An arginine projects from a helix near the N-terminus of the target, a bacterial integron gene cassette protein. It lies beside a largely acidic helix near the C-terminus, and together these helices formed most of the site addressed by a 124-residue nanobody. All structures described here were predicted, and every statement about binding rests on calculation rather than experiment.

Target sequence: MNDLQRAAARARPALAVLSTELGEPSPDAARALVVLRQMLDDIEVGRHPLDRPDDWPQRNQWPDRPHWDRWRWAIKALADACGATTYCSPKYHYMKVYVRQARSDALTVALDDIGCLIELASDRG

Starting nanobody sequence: QVQLVESGGSLVQPGGSLRLSCAASGRTFGIYAIGWFRQAPGKEREFVAAIRWRSGITNYADSAKGRFTLSRDNTKNTVYLQMNSLKPDDTAVYYCAATRFGRDLDRPSDVDYWGQGTQVTVSS

Here is the predicted structure of the unmutated complex.
């Protein structure tokens, strides 16, 4: 199992934890879950998430990195819904994700595992 | 490649305190957790403490809870293990250890990077 697949295997149960905690999610949180589940599905069939054509509407935060913008938006929407804070910072070859503690250790661990996935997926290699 | 360099091991009296440091260098991208194992003579390496690199959440072995504190420097790639109320049973070589990409730091076989070790001896 390669590193991206290992990170994905950790992140899928993390999304399940977040989905359970959210119950009936807001429209933004629901869309964020769809975005991240698509990443996981792509990885499971051997498609790198950066290879998926970008159909996300640009928000002009990072116009040359639309996949990163989509993922930054998604983890922020989930963190906000959980009462947590995330920040994303572009580095030369990857997007670094910072996670601050949520309402519980379990939620913080879940967001941390999603952040790990995003950092790894953002690296073109 | 990640290099882990421990320091701070020493001889101390029972009840004493000691702070170990582990500096991570090289390509630290993808570090998931970093922490400490220890190995007493004739025994297997055992988990002591781990900190999640991104979130800072810590966990401790039962033998360390309440006596040891693992922390990281916010501005450096360094973690510290503060060891208080030391007992002779804490005598061991202490190894800094790190994992990548979603591997928990709880078994020696899951560790991706090891330091060289630093000796801690608790004796009167």
């Amino acid at each position: 199992m390669n590193d991206l697949q290992r990170a994905a295997a950790r992140a899928r149960p993390a999304l399940a934890v977040l989905s359970t905690e959210l119950g009936e999610p807001s429209p933004d949180a629901a869309r964020a879950l769809v975005v991240l589940r698509q990443m996981l599905d792509d990885i499971e069939v051997g498609r790198h998430p950066l290879d998926r054509p970008d159909d996300w509407p640009q928000r002009n935060q990072w116009p040359d990195r639309p996949h990163w913008d989509r993922w930054r938006w998604a983890i922020k929407a989930l963190a906000d819904a959980c009462g947590a804070t995330t920040y994303c910072s572009p580095k030369y070859h990857y997007m670094k994700v910072y996670v601050r503690q949520a309402r519980s250790d379990a939620l913080t661990v879940a967001l941390d595992d999603i952040g790990c996935l995003i950092e790894l997926a953002s690296d073109r290699g | 490649q990640v290099q882990l360099v421990e320091s701070g091991g020493s001889l101390v009296q029972p009840g004493g305190s000691l702070r170990l440091s582990c500096a991570a260098s090289g390509r630290t991208f993808g570090i998931y957790a970093i922490g400490w194992f220890r190995q007493a003579p004739g025994k297997e390496r055992e988990f002591v403490a781990a900190i999640r690199w991104r979130s800072g959440i810590t966990n401790y072995a039962d033998s360390a809870k309440g006596r040891f504190t693992l922390s990281r420097d916010n501005t450096k790639n360094t973690v510290y293990l503060q060891m208080n109320s030391l007992k002779p049973d804490d005598t061991a070589v202490y190894y800094c250890a790190a994992t990548r990409f979603g591997r928990d730091l709880d078994r020696p076989s899951d560790v991706d990077y090891w330091g060289q070790g630093t000796q801690v001896t608790v004796s009167s």

Residues are numbered sequentially along each chain, not by an antibody convention. Mutations were made in the nanobody's binding loops, CDR1 to CDR3, and each variant was compared with its parent, the best design at that point.

## Variant 1: Arg100Thr and Gly102Leu

In CDR3, Arg100 formed a salt bridge with target Asp3 while lying near the like-charged Arg6, and the Gly102 backbone hydrogen-bonded to target Arg10. Arg100Thr with Gly102Leu left the predicted hold on the target far looser. No reliable pose emerged, and the starting design was kept. Loss of the charge pair or crowding by leucine could have been responsible, but their effects could not be separated.

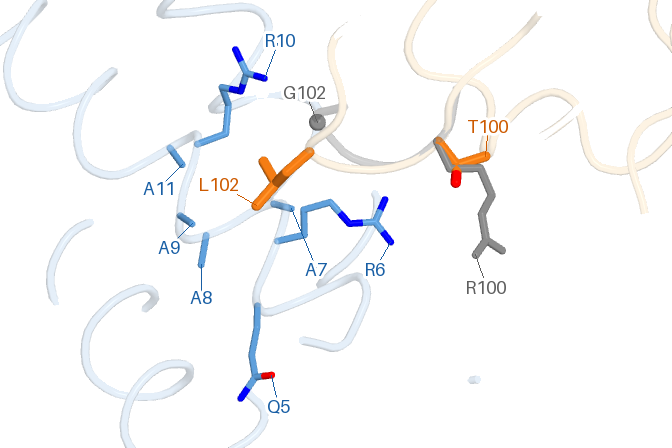
Gly102Leu and Arg100Thr laid onto the parent's pose near target Arg6, Ala7 and Arg10, with old side chains gray, new ones orange and target residues blue. Throughout, dashed lines are the polar contacts of just the one model drawn; only those that persist from model to model count as bonds in the text.

## Variant 2: Phe29Leu

Phe29, in CDR1, rested against target His93, Tyr94, Glu119, Leu120 and Asp123. The model indicated that Phe29Leu strengthened the interface, and this variant became the parent.

Leu29 itself made no lasting contact, and the nanobody shifted. Its Ile31 now packed against target Glu119 and Leu120, and its Ser55 hydrogen-bonded to Asp112. Binder Tyr32 gave up a hydrogen bond to Asp113 and contact with Cys116, while Ile57 left target Asp105. Removing the ring may have let the loops settle more favorably, so the gain was probably indirect.

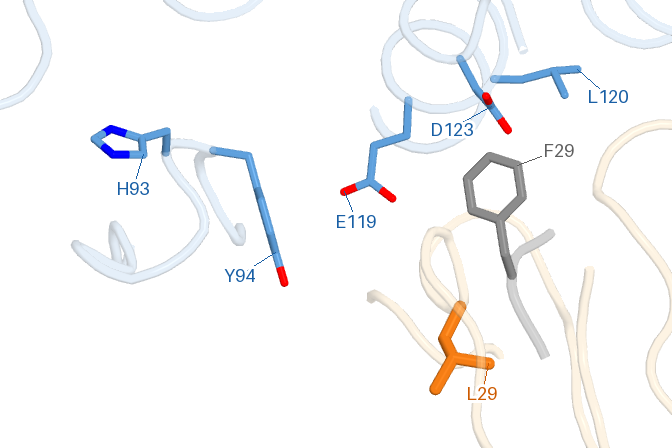
Phe29Leu beside target His93, Tyr94, Glu119, Leu120 and Asp123.

## Variant 3: Gly30Leu and Phe101Thr

Gly30 of CDR1 only grazed target Cys116 and Glu119, whereas Phe101 of CDR3 packed against Ala7, Arg10, Asp113, Cys116 and Leu117, spanning both helices. The variant carrying Gly30Leu and Phe101Thr was predicted to bind less strongly and was set aside.

The pose moved, leaving Leu30 brushing target Asp3 and Leu120, and Thr101 against Asp3, Arg6, Ala7, Cys116 and Leu120. Binder Leu29 and Tyr32 found new partners, but Ile31 lost its packing and Arg54 its salt bridge with Asp112. Threonine may have been too small to replace the ring between the helices, although the added bulk at position 30 could equally have contributed.

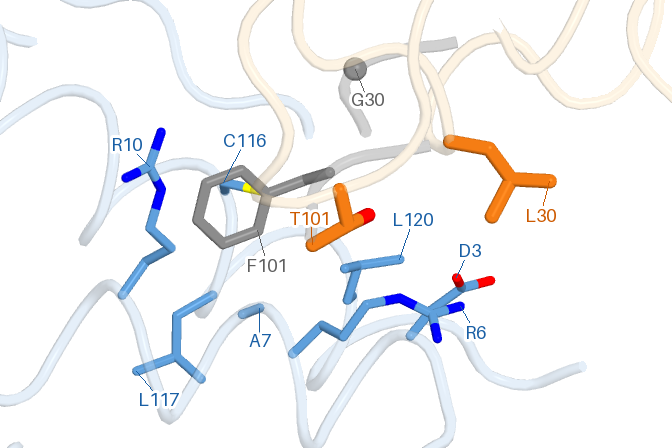
Phe101Thr and Gly30Leu with target Asp3, Arg6, Ala7, Arg10, Cys116 and Leu120.

## Variant 4: Thr99Ile, Gly102Phe and Arg107Ser

Of these CDR3 residues, Thr99 and Arg107 had no stable contact with the target, and Gly102 lightly touched its Arg6, Ala7 and Arg10. Together, Thr99Ile, Gly102Phe and Arg107Ser improved computed binding, and all were carried forward.

Phe102 lay against target Asp3, Arg6, Ala7 and Arg10, while Ile99 and Ser107 remained out of contact. The binder's Phe101 backbone gained a hydrogen bond to Arg10 and its Arg54 reached Tyr98, though Arg103 lost a salt bridge with Asp3. An aromatic ring suits a surface of alanine and arginine, since it can cover a methyl group and stack against guanidinium groups. That was a plausible source of the gain, but the other mutations may have helped by shaping the loop.

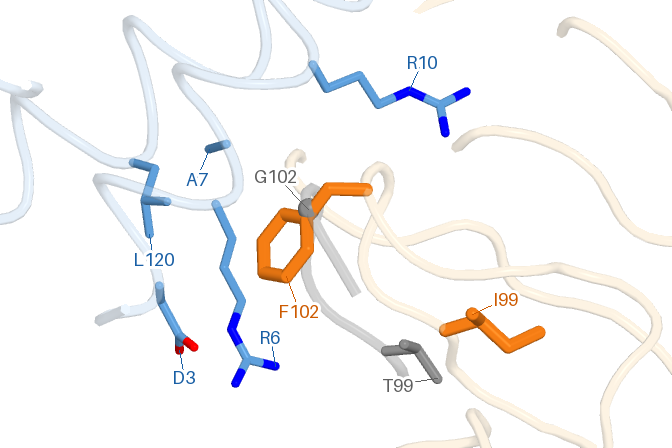
Gly102Phe and Thr99Ile near target Asp3, Arg6, Ala7 and Arg10.

## Variant 5: Arg54Lys

Arg54, in CDR2, formed a salt bridge with target Glu119, hydrogen-bonded to the Val97 backbone and packed against Tyr98, Gly115 and Cys116. In the prediction, Arg54Lys seemed to hurt binding, so arginine was retained.

Lys54 paired with both Asp112 and Glu119 and touched Val97, but lacked the backbone hydrogen bond and the packing on Tyr98, Gly115 and Cys116. Binder Arg27 gained contact with target His93, while Ile31 lost Glu119 and Leu120. Positive charge alone was apparently insufficient, perhaps because arginine's broad, flat tip can pack and donate hydrogen bonds in several directions.

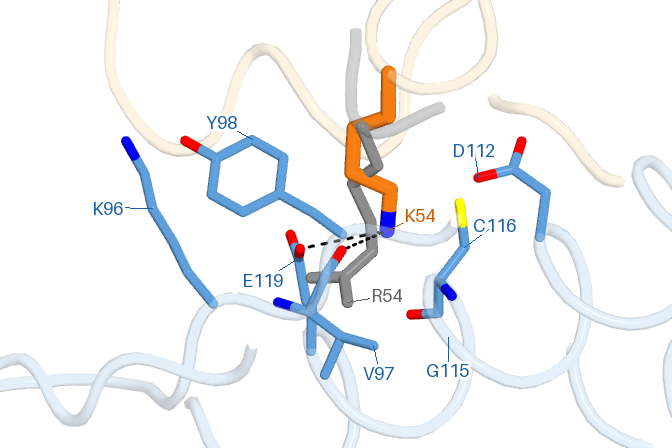
Arg54Lys among target Val97, Tyr98, Asp112, Cys116 and Glu119.

## Variant 6: Arg52Ser

Arg52 of CDR2 formed salt bridges with target Asp112 and Asp113, close to the positively charged Arg10. Arg52Ser greatly loosened the modelled grip on the target and was dropped. The nanobody could no longer be placed with confidence. Short, neutral serine presumably could not engage the aspartates, a loss that outweighed any relief of repulsion from Arg10.

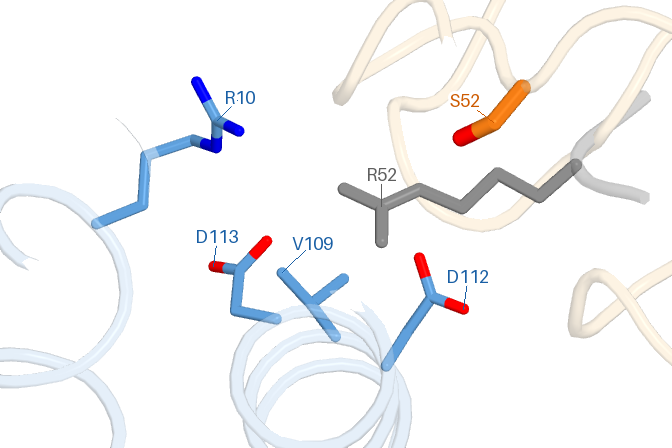
Arg52Ser facing target Arg10, Val109, Asp112 and Asp113.

## Variant 7: Gly30Tyr and Phe102Trp

Gly30 sat at the fringe of target Cys116 and Glu119, and Phe102 covered Asp3, Arg6, Ala7 and Arg10. According to the model, Gly30Tyr with Phe102Trp severely weakened the interface, and neither was kept. No dependable pose was obtained. Both mutations added bulk close to the target, and either might have prevented a snug fit.

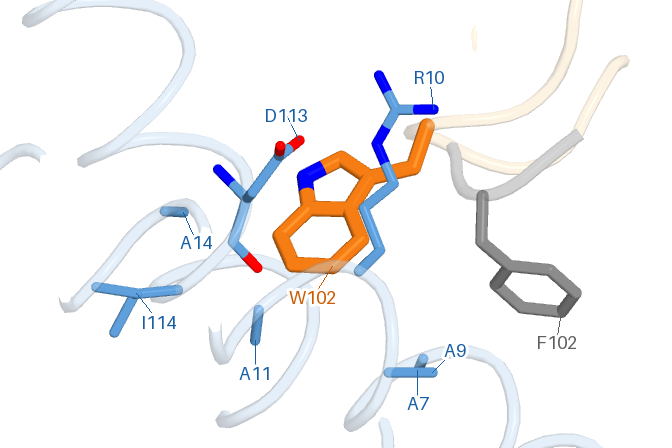
Phe102Trp overlaid on the parent's pose near target Ala7, Arg10, Ala11 and Asp113.

## Variant 8: Gly30Tyr and Ser55Gly

Gly30 again began in marginal contact with target Cys116 and Glu119, while Ser55 of CDR2 packed against Asp112 and hydrogen-bonded to it. The variant with Gly30Tyr and Ser55Gly was expected to bind far less strongly, and the parent stood.

Its placement on the target was uncertain. Glycine removed the hydroxyl available to Asp112 and may have made CDR2 more flexible. However, Gly30Tyr was shared with the previous variant, so the loss could not be assigned to position 55.

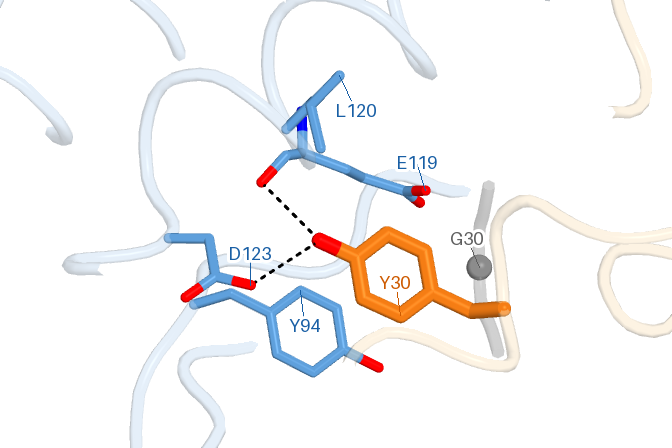
Gly30Tyr near target Tyr94, Glu119, Leu120 and Asp123.

## Variant 9: Phe102Ile

The Phe102 ring lay along target Asp3, Arg6, Ala7 and Arg10. Phe102Ile sharply worsened computed binding and was discarded. No credible pose was found, suggesting that hydrophobicity was not enough. Because glycine had earlier been tolerated here, isoleucine may have done more than remove the ring: its branch near the backbone could have crowded the helix or strained the loop.

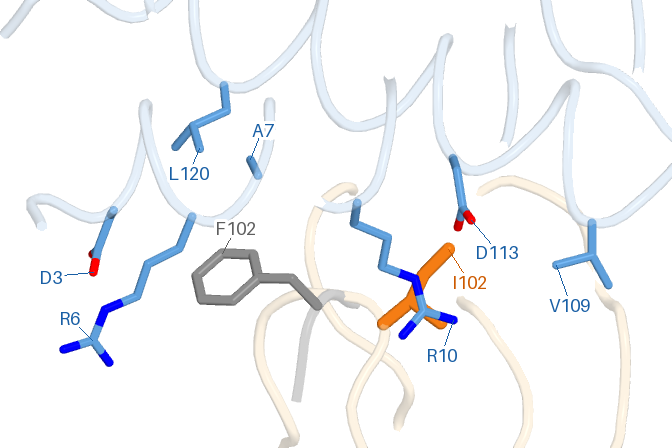
Phe102Ile superimposed on the parent's pose beside target Asp3, Arg6, Ala7 and Arg10.

## Variant 10: Arg54Thr

Arg54 linked the target's Val97 backbone to Glu119 and rested on Tyr98, Gly115 and Cys116. Arg54Thr appeared to impair predicted binding and was not adopted. Thr54 retained only the packing against Tyr98. Taken with the lysine result, this suggested that the position benefited from arginine's reach and shape together with its charge.

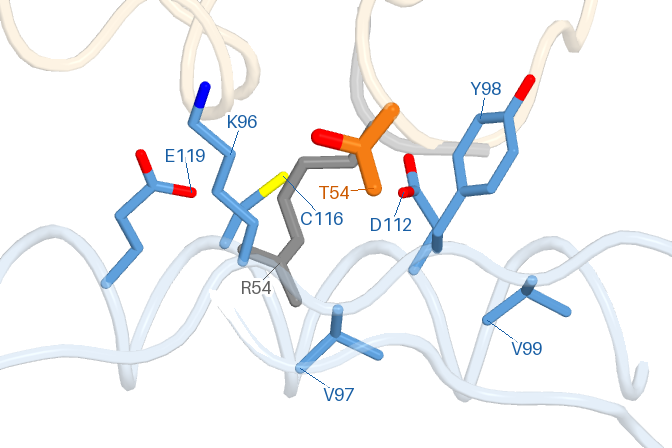
Arg54Thr with target Val97, Tyr98, Asp112, Cys116 and Glu119.

## Variant 11: Arg103Leu

Arg103, in CDR3, made only glancing contact with target Arg10. Arg103Leu left the computed hold much looser, and the parent was unchanged. The model gave no trustworthy pose, a result that so faint a contact did not explain. An effect on loop conformation, or on long-range attraction to the acidic site, was possible.

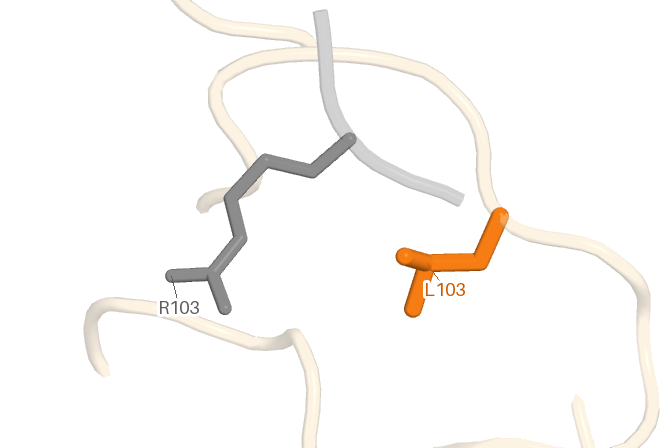
Arg103Leu placed on the parent's pose, with no target residue near enough to be drawn.

## Variant 12: Arg52Asn and Ser55Asn

Arg52 paired with target Asp112 and Asp113, and Ser55 hydrogen-bonded to Asp112. Modelling showed a much weaker interface for Arg52Asn with Ser55Asn, and the pair was rejected. The binding position was poorly defined. Asparagine can donate hydrogen bonds but cannot balance the aspartates' charge. Since replacing Arg52 alone had already caused a large loss, Ser55Asn could not be judged separately.

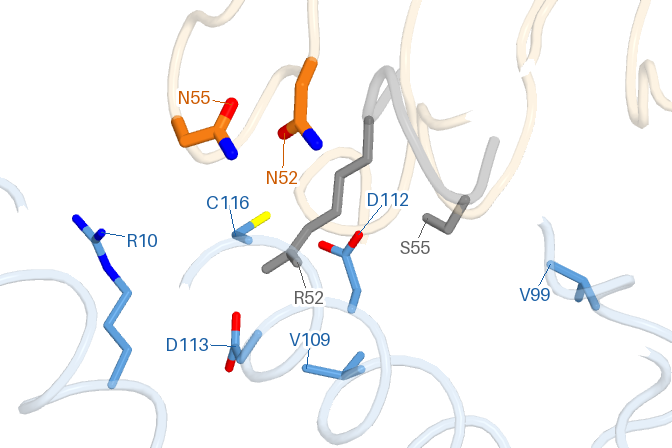
Arg52Asn and Ser55Asn near target Arg10, Val109, Asp112 and Asp113.

## Variant 13: Leu105Pro and Asp106Thr

Neither Leu105 nor Asp106, both in CDR3, had persistent contact with the target. The variant combining Leu105Pro and Asp106Thr was predicted to bind more strongly and became the parent.

The new residues also stayed off the target, so contacts did not account for the gain. Proline may have stiffened the loop bearing Phe101 and Phe102, or removing a negative charge may have suited the acidic surface. Neither mutation was tested alone.

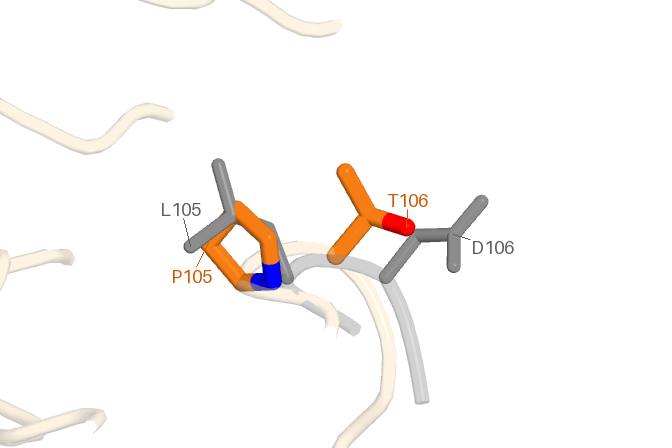
Leu105Pro and Asp106Thr, with no target residue close enough to appear.

## Variant 14: Gly30Tyr

In the new parent, the Gly30 backbone hydrogen-bonded to target Glu119. Gly30Tyr on its own worsened modelled binding, and glycine was kept.

Tyr30 packed against Glu119 and hydrogen-bonded to Asp123, but the backbone bond disappeared, as did the contact of binder Ile31 and the salt bridge of Arg54 with Glu119. A large side chain probably disturbed the arrangement around this glutamate, consistent with the losses in the other variants that replaced Gly30.

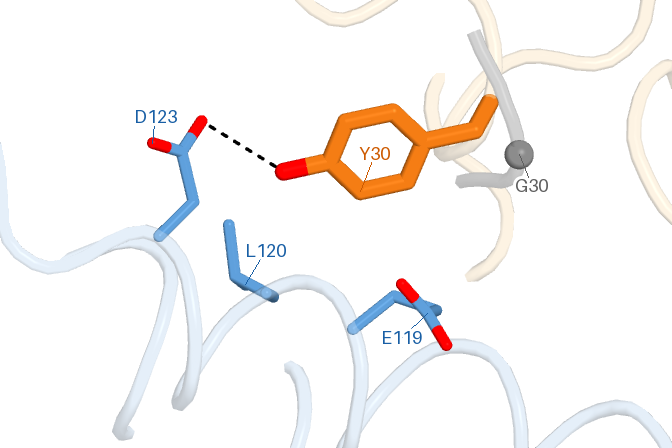
Gly30Tyr against target Glu119, Leu120 and Asp123.

## Variant 15: Arg100Tyr

Arg100 formed a salt bridge with target Asp3. Arg100Tyr seemed to reduce predicted binding and was not carried forward. Tyr100 scarcely reached Asp3, and new packing between binder Thr28 and target Glu119 did not compensate. The lost charge pair was the likely cause, and it may also have contributed when threonine occupied this position.

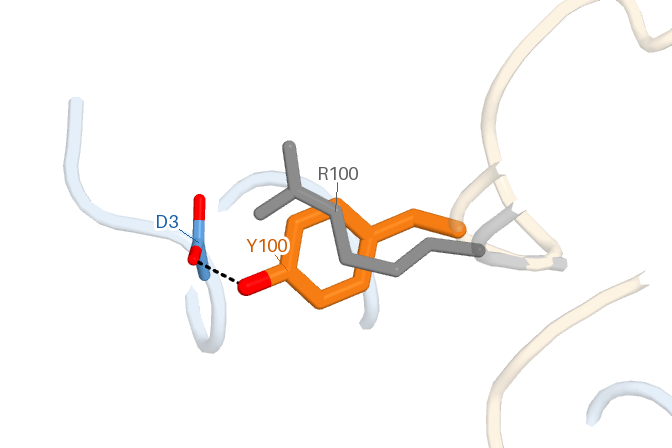
Arg100Tyr beside target Asp3.

## Variant 16: Arg52Ala

Arg52 still bridged target Asp112 and Asp113, near Arg10. Arg52Ala made the predicted hold far looser, and the parent was retained.

Ala52 had no sustained contact with the target. Binder Ser55 also lost its hydrogen bond to Asp112, although Ile31 gained packing on Cys116. As with serine and asparagine, a short neutral residue left the aspartates without their positive partner, which probably helped to position the neighboring part of CDR2.

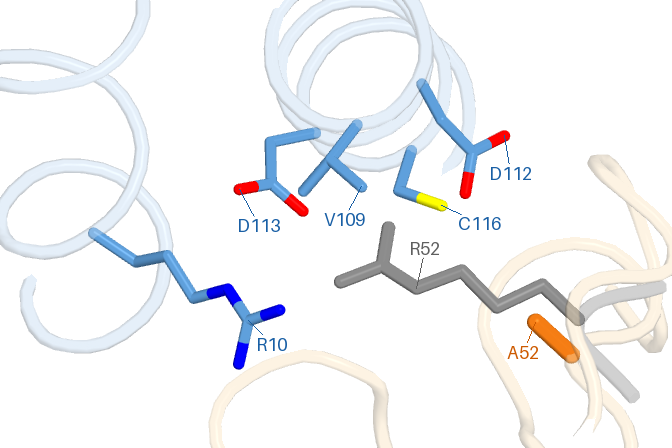
Arg52Ala opposite target Arg10, Val109, Asp112, Asp113 and Cys116.

## The final design and the target's preferences

The best design was variant 13, carrying Phe29Leu, Thr99Ile, Gly102Phe, Leu105Pro, Asp106Thr and Arg107Ser. It was predicted to bind far better than the starting nanobody, although confidence in its modelled interface was only moderate.

Final nanobody sequence: QVQLVESGGSLVQPGGSLRLSCAASGRTLGIYAIGWFRQAPGKEREFVAAIRWRSGITNYADSAKGRFTLSRDNTKNTVYLQMNSLKPDDTAVYYCAAIRFFRDPTSPSDVDYWGQGTQVTVSS

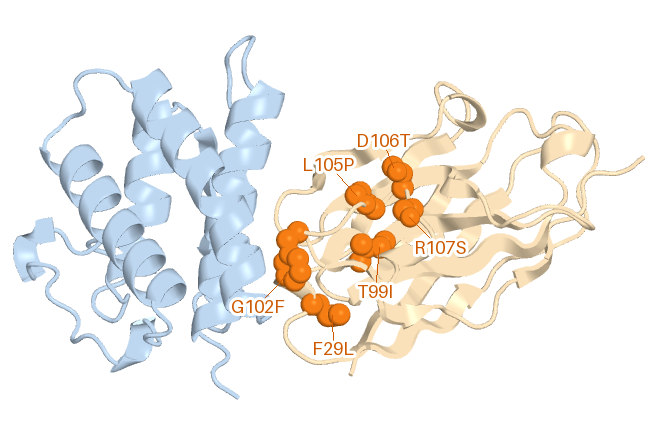
The final complex, with the target pale blue, the nanobody pale orange and side chains that differ from the start as orange spheres.

The predictions favored arginines facing the target's acidic residues: binder Arg52 at Asp112 and Asp113, Arg54 at Asp112 and Glu119, and Arg100 at Asp3. Binder Ser55 added a hydrogen bond to Asp112, and Arg27 paired with Asp123, though Arg27 was never varied. Aromatic packing complemented these charges, with Phe101 spanning target Ala7, Arg10, Asp113 and Cys116, and Phe102 covering Asp3, Arg6, Ala7 and Arg10. In CDR1, leucine was preferred to phenylalanine at position 29, and glycine at position 30 apparently left room for Ile31 to meet target Glu119 and Leu120.

The models disfavored short neutral residues at position 52, lysine or threonine at 54, tyrosine at 30 or 100, and isoleucine at 102. They also favored keeping Arg103 rather than leucine, along with the Pro105 and Thr106 pair, showing that CDR3 residues with little or no target contact could still alter predicted binding.